# Redesigning a minibinder against the thioesterase YigI

The target was the medium/long-chain acyl-CoA thioesterase YigI from a Rhodobacterales bacterium.

Target sequence: MIKKIEISFKKQIFMKTIGAYLGKTKSGYCEIILPFNKKITQQHGLVHGGILSTIADNACAFAAFSLMKDTFQPLTIEFKINFLTQQDYDYLIAKGIVLRAGKSITHTKSEIYSVLKKKETLISFSTATIKSTKIIKEL

Starting binder sequence: GDDDDDDDYDRRRRERARNAIEDLMERIEDDLDDDYGDDQIRSAAESLSRVAREFFSDARELREALRETREFARRALQ

Folding the sequences together gives this model.
Amino acid sequence: MIKKIEISFKKQIFMKTIGAYLGKTKSGYCEIILPFNKKITQQHGLVHGGILSTIADNACAFAAFSLMKDTFQPLTIEFKINFLTQQDYDYLIAKGIVLRAGKSITHTKSEIYSVLKKKETLISFSTATIKSTKIIKEL
Amino acid sequence: GDDDDDDDYDRRRRERARNAIEDLMERIEDDLDDDYGDDQIRSAAESLSRVAREFFSDARELREALRETREFARRALQ
Repeated sequence: MIKKIEISFKKQIFMKTIGAYLGKTKSGYCEIILPFNKKITQQHGLVHGGILSTIADNACAFAAFSLMKDTFQPLTIEFKINFLTQQDYDYLIAKGIVLRAGKSITHTKSEIYSVLKKKETLISFSTATIKSTKIIKEL
Repeated sequence: GDDDDDDDYDRRRRERARNAIEDLMERIEDDLDDDYGDDQIRSAAESLSRVAREFFSDARELREALRETREFARRALQ
């Protein structure tokens, strides 16, 4: 389970570029960690909403992926994010959580926390619908 | 001196980097046996090393931070 998630996450050059890495992963749960980083902030020091959306979607998708057979991969078919607030931070944690896993459809949520001096503050909340799709072998 | 805004901003950013490195290493070590694979640990160490390189301009501070992330990786991968 963890190995397939590690492999899939590492293929995303964009996540490496922004400095994101996988945190805790277990059945139905996935964390994506994003340490403080100049490249992802807007001119006033706030994290770009697209970055928050990316790590929230990834956390949902990989939480769902943790419950799929190894011959399947996640595909997000619906995603909504609410930007609740932004605060200063040492790092961000996107926590992806499976709400209900069906045969082909998994319902998920994610929460992003800013962490400042070990204190977590919820800064965004998301929901996503994840489809199980067969892994297509490249030619 | 009296250019407090720029110095304070840079100081805060170095503080953020230091906190991130220390807290995230601690977070991983607290839970090593449960939810972390080897590649996650290597990726975390790489990310924290990049944080140190981005924010620590003092050569001694940077070398110490890089040594800490390497030692963290070695302990965690045992």

All structures, and all gains, losses and ties in binding, were computed rather than measured.

## 1. L24M

For the binder carrying L24M, the predicted association with the target was strongly disfavored relative to the starting design. Binder L24, in helix 1, had rested against target Y21, I33, P35 and Y91, a largely hydrophobic patch. With methionine there, the binder could not be placed reliably. Methionine is also nonpolar but is longer and more flexible, which suggested that the patch depended on leucine's shape.

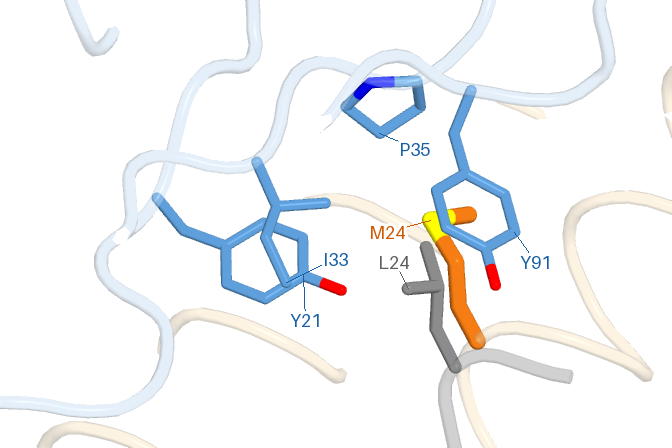
L24M, with the old side chain in gray, the new one in orange, and target Y21, I33, P35 and Y91 in blue. These views use one predicted model apiece and draw its polar contacts as dashes; only those that persist from model to model count as bonds in the text.

## 2. N19H/D31Q/Y36N

In silico, the N19H/D31Q/Y36N variant's affinity declined sharply relative to the starting design. In binder helix 1, N19 had hydrogen-bonded to target D90, and D31 had formed a salt bridge with target K24. Binder Y36, in the following loop, had lain against target G23 and K24. No dependable complex emerged. Losing both a negative charge and an aromatic ring beside that lysine may have been costly, but no swap was isolated.

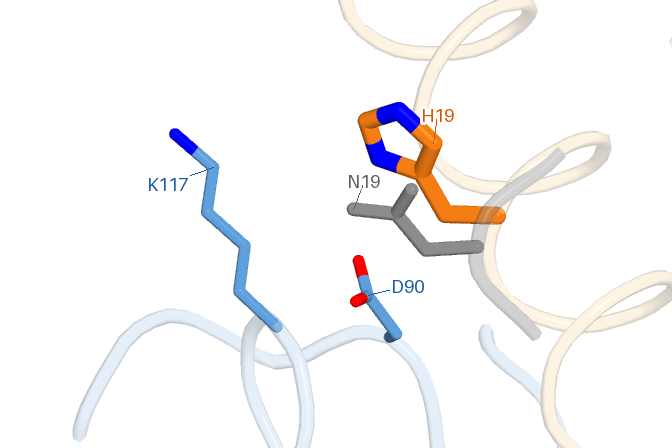
N19H beside target D90 and K117.

## 3. R27Y/I28V/D39P

With R27Y/I28V/D39P, predicted binding suffered badly against the starting design. In helix 1, binder R27 had paired with target E31, and binder I28 had touched target Y21. Binder D39, in helix 2, had made salt bridges with target K3 and K10. The swaps removed both charges, shortened a nonpolar side chain and constrained the backbone with proline. Any of these could have left the binder's position as uncertain as it proved to be.

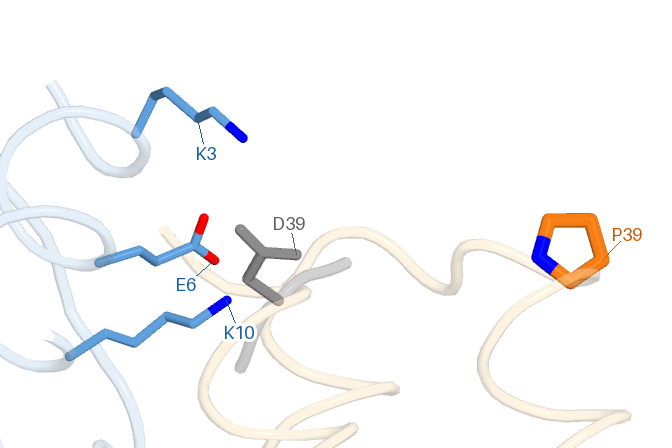
D39P near target K3, E6 and K10, with the variant laid onto the earlier design's pose.

## 4. T69I

In the presence of T69I, modelled binding appeared enhanced over the starting design, and this variant became the best design so far. Neither residue at binder position 69, in helix 3, kept up contact with the target. Elsewhere, binder R16 merely stopped touching target L116, so the contacts did not explain the gain. Isoleucine is more hydrophobic than threonine and better suited to a helix, so it may have steadied the binder's own fold.

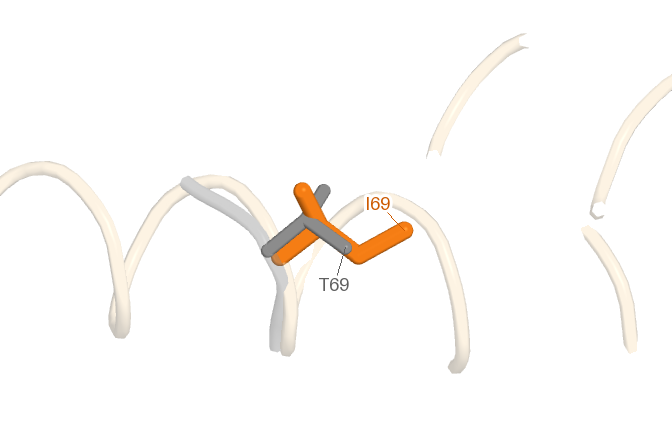
T69I, with no target residue close enough to be drawn.

## 5. D35G

For the binder carrying D35G, the computed association was favored over the T69I design, and the swap was kept. Binder D35, in the loop after helix 1, had leaned on target K24. Glycine instead made a backbone-to-backbone hydrogen bond with target T25, recovering one seen in the starting design. Neighboring binder D34 gained a salt bridge to target K24 and contact with target K26. Glycine's flexibility plausibly let the loop settle along this lysine-bearing strand.

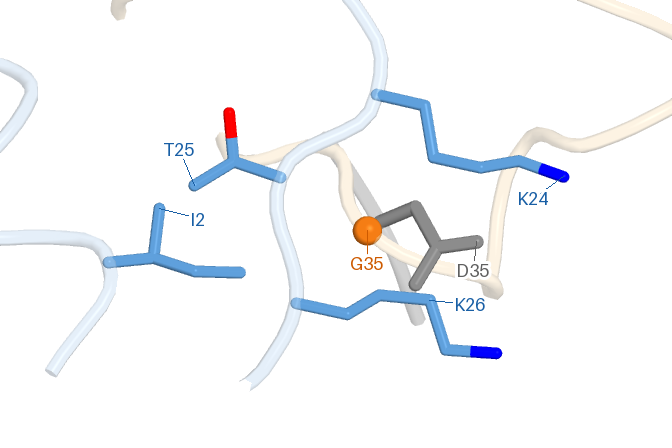
D35G with target I2, K24, T25 and K26.

## 6. L24F

The L24F variant's predicted affinity fell far below that of the best design so far, T69I/D35G. Binder L24 had nestled against target I33, P35 and Y91, whereas phenylalanine gave no trustworthy arrangement of the complex. Its rigid ring was probably a poor fit for a site that suited leucine. As with methionine, hydrophobicity alone seemed insufficient.

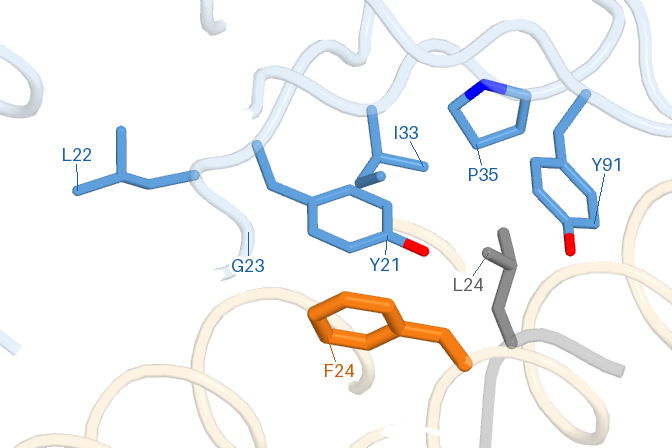
L24F among target Y21, L22, G23, I33, P35 and Y91.

## 7. E26S/R27H/Q40L

With E26S/R27H/Q40L, computed binding suffered severely relative to the best design so far. Binder E26 had formed a salt bridge with target K118, and binder R27 with target E31 and E120. Binder Q40, in helix 2, had hydrogen-bonded to the backbone of target G23. The variant could not be positioned with any certainty. Serine and mostly neutral histidine are poor substitutes in ion pairs, and leucine's side chain cannot hydrogen-bond, so each may have contributed.

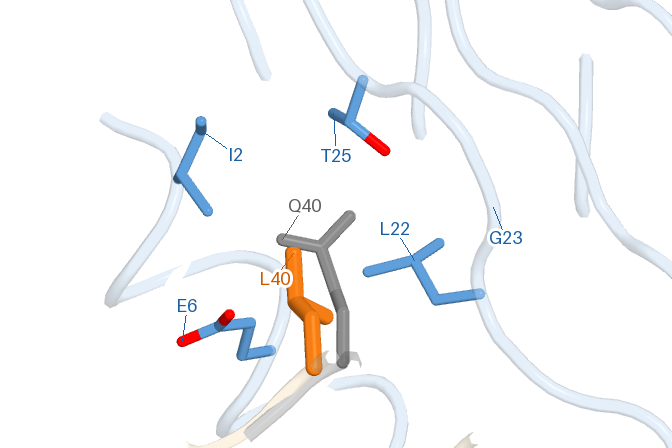
Q40L near target E6, L22 and G23, with the variant laid onto the earlier design's pose.

## 8. L24I

In the presence of L24I, predicted binding appeared greatly diminished against the best design so far. Isoleucine still met target I33, P35 and Y91, but other contacts loosened. Binder I28 left target Y21, binder D34 stopped resting on target K26, and binder Y36 lost its hydrogen bond to the target K24 backbone. Moving the side-chain branch closer to the backbone may have shifted helix 1 and the loop beyond it.

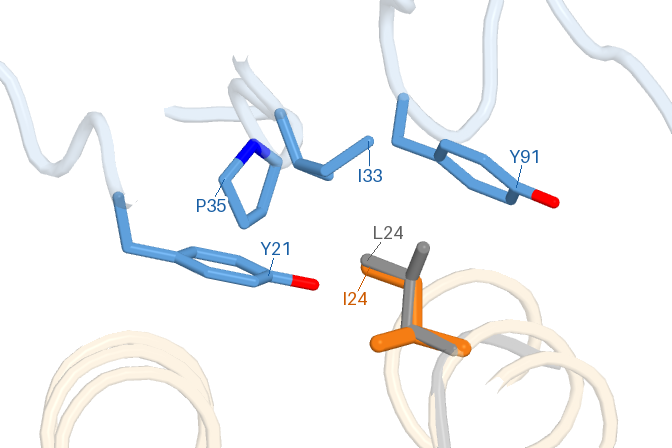
L24I against target Y21, I33, P35 and Y91.

## 9. R50E

For the binder carrying R50E, the expected association was on par with the best design so far, and the swap was not adopted. Binder R50, in helix 2, had hydrogen-bonded to the backbone of target K16, while glutamate made no lasting contact. Since even a charge reversal was tolerated, that bond seemed to contribute little.

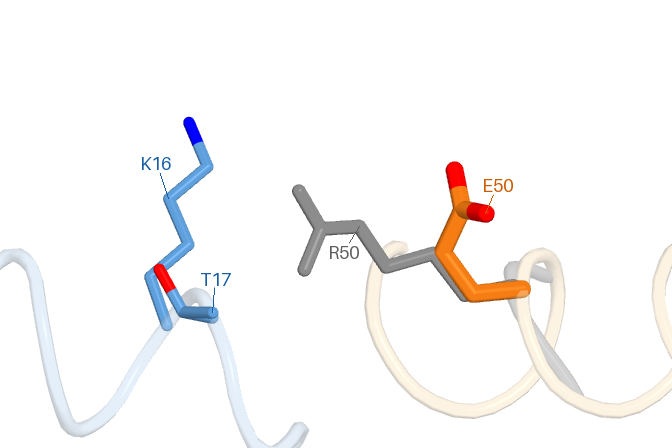
R50E beside target K16 and T17.

## 10. R27W

In silico, the R27W variant's affinity declined steeply relative to the best design so far. Binder R27's salt bridges to target E31 and E120 gave way to tryptophan lying against target I93. The binder's loop also lost contacts with target K24 and K26. A large nonpolar ring apparently could not replace a positive charge facing these acidic residues.

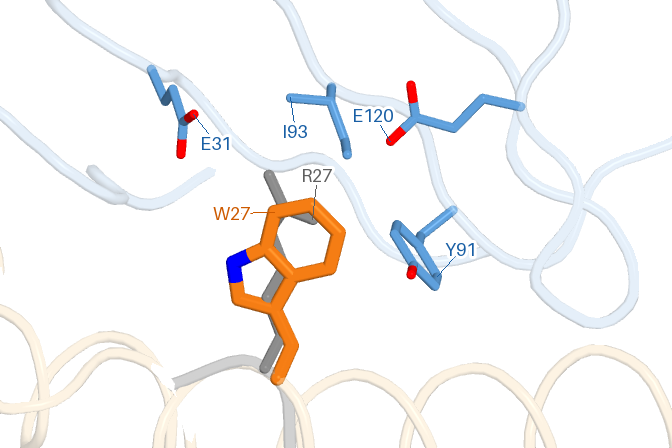
R27W with target E31, Y91, I93 and E120.

## 11. E15I/S43G/F55H

With E15I/S43G/F55H, predicted binding improved over the best design so far, and all three swaps were carried forward. Binder positions 15, in helix 1, and 43, in helix 2, at most grazed the target before or after. Further along helix 2, H55 kept phenylalanine's contacts with target F36, N37 and K38 and added a hydrogen bond to the K38 backbone. Adjacent binder E54 gained a salt bridge with target K39. A polar ring seemed suited to this site, although this variant alone could not assign the credit.

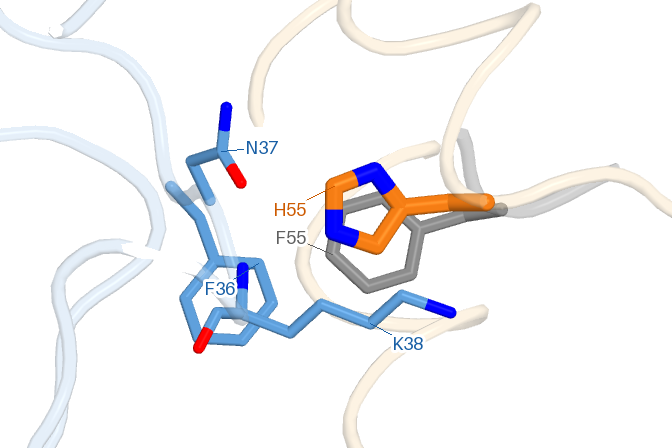
F55H against target F36, N37 and K38.

## 12. E26K/G35K/A44R

In the presence of E26K/G35K/A44R, modelled binding appeared much diminished relative to the new best design. Binder position 26 lost its salt bridge to target K118. Lysine at binder position 35 lost the backbone bond to target T25 and only brushed target M1. In helix 2, binder R44 retained alanine's contact with target Y21 and added hydrogen bonds to the backbone of target L22 and G23. These apparently did not offset the losses, and arginine's bulk may itself have hurt.

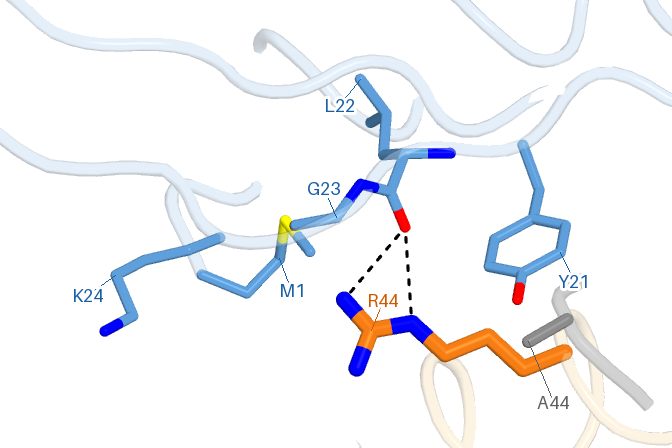
A44R with target M1, Y21, L22, G23 and K24.

## 13. H55F

For the binder carrying H55F, the predicted association was disfavored relative to the best design so far. Phenylalanine still lay against target F36, N37 and K38, but the hydrogen bond to the K38 backbone disappeared, as did binder E54's salt bridge to target K39. Because E15I and S43G remained, this reversal isolated a benefit of histidine, probably its ability to pack and hydrogen-bond at once. H55 stayed.

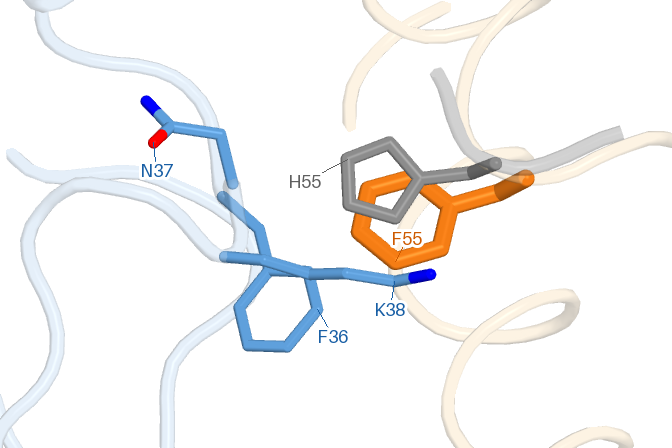
H55F against target F36, N37 and K38.

## 14. Q40R

The Q40R variant's computed affinity declined relative to the best design so far. Arginine preserved glutamine's contacts with target E6, L22 and G23 and added a salt bridge to E6. However, binder D31 lost its salt bridge to target K24, and binder D34 no longer rested on target K26. The longer side chain may have gained its ion pair at the expense of the neighboring network.

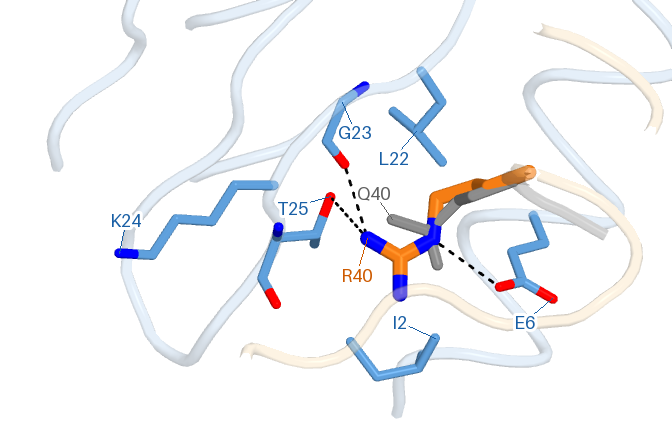
Q40R near target E6, L22, G23 and K24.

## 15. L24H

With L24H, predicted binding suffered heavily against the best design so far. Histidine touched target Y21, P35 and Y91 and hydrogen-bonded to Y21, but lacked leucine's contact with target I33. Binder N19 also lost its hydrogen bond to target D90, and binder I28 left target Y21. The polar ring that suited position 55 seemed to match this hydrophobic patch in neither shape nor chemistry.

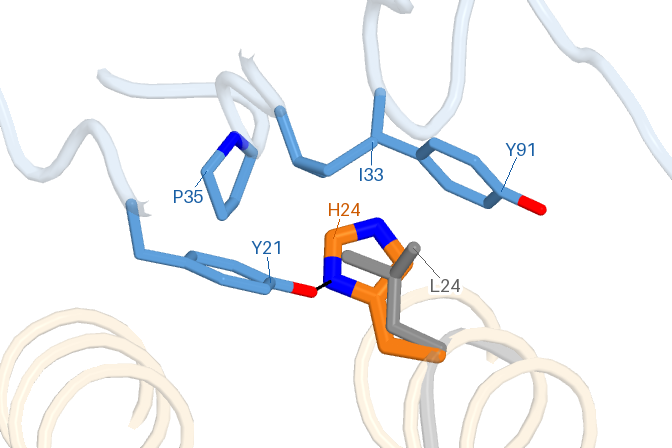
L24H among target Y21, I33, P35 and Y91.

## 16. L24I/R27L/S47H

In the presence of L24I/R27L/S47H, computed binding appeared far weaker than in the best design so far. Binder I24 kept leucine's partners, while binder L27 traded the salt bridge with target E31 for contact with target Y91. In helix 2, binder H47 touched target K16, G19 and Y21 but lacked serine's hydrogen bond to the G19 backbone. L24I had been very damaging alone, so the cost of the other swaps remained unclear.

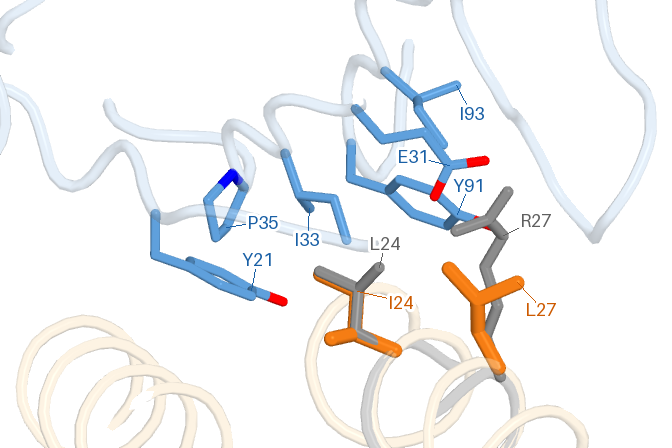
L24I and R27L with target Y21, E31, I33, P35, Y91 and I93.

## 17. R13E

For the binder carrying R13E, the predicted association was on par with the best design so far, which was retained. Both residues at this helix 1 position lay against target F36 and K38. A negative charge might have been expected to suit the lysine, but no salt bridge appeared, suggesting that charge mattered little here.

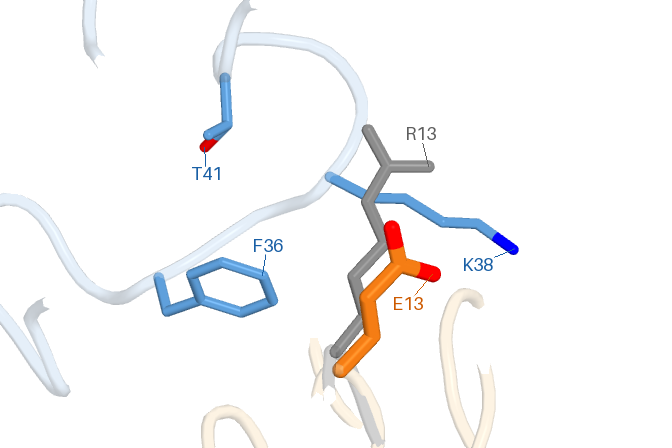
R13E beside target F36, K38 and T41.

## The final design and what YigI favors

The best design overall came from variant 11 and carried E15I/D35G/S43G/F55H/T69I. Its predicted binding was far better than the starting design's, and its interface was modelled with confidence.

Final binder sequence: GDDDDDDDYDRRRRIRARNAIEDLMERIEDDLDDGYGDDQIRGAAESLSRVAREHFSDARELREALREIREFARRALQ

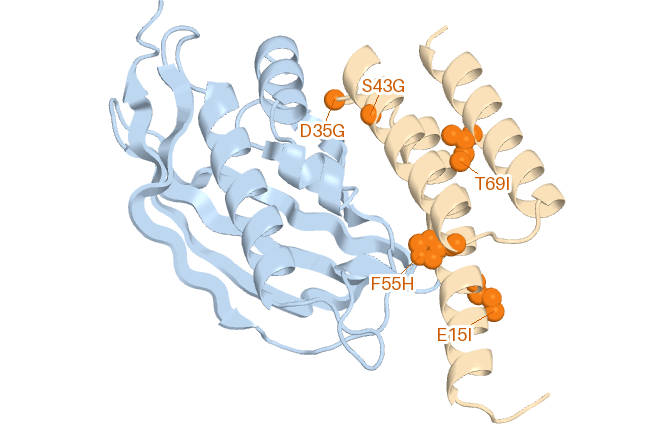
The whole final complex, with the target in pale blue, the binder in pale orange and side chains that differ from the start as orange spheres.

The predictions most clearly favored leucine at binder position 24, against target I33, P35 and Y91. Methionine, phenylalanine, isoleucine and histidine all fared far worse. They also favored arginine at binder position 27 opposite target E31, glycine at 35 beside the target T25 backbone, glutamine at 40 near target G23, and histidine at 55 by the target K38 backbone. Isoleucine at binder position 69 helped from outside the interface.

Binder N19, E26, I28, D31, Y36, D39, A44 and S47 were changed only in losing combinations, so the case for keeping each was weaker, although the acidic ones complemented target lysines. E15I and S43G were likewise never isolated, and binder positions 13 and 50 tolerated charge reversal. The predictions argued against reshaping the leucine, removing the charge at 27, or adding bulk that won a local contact while loosening the binder's hold on the target strand from Y21 to K26.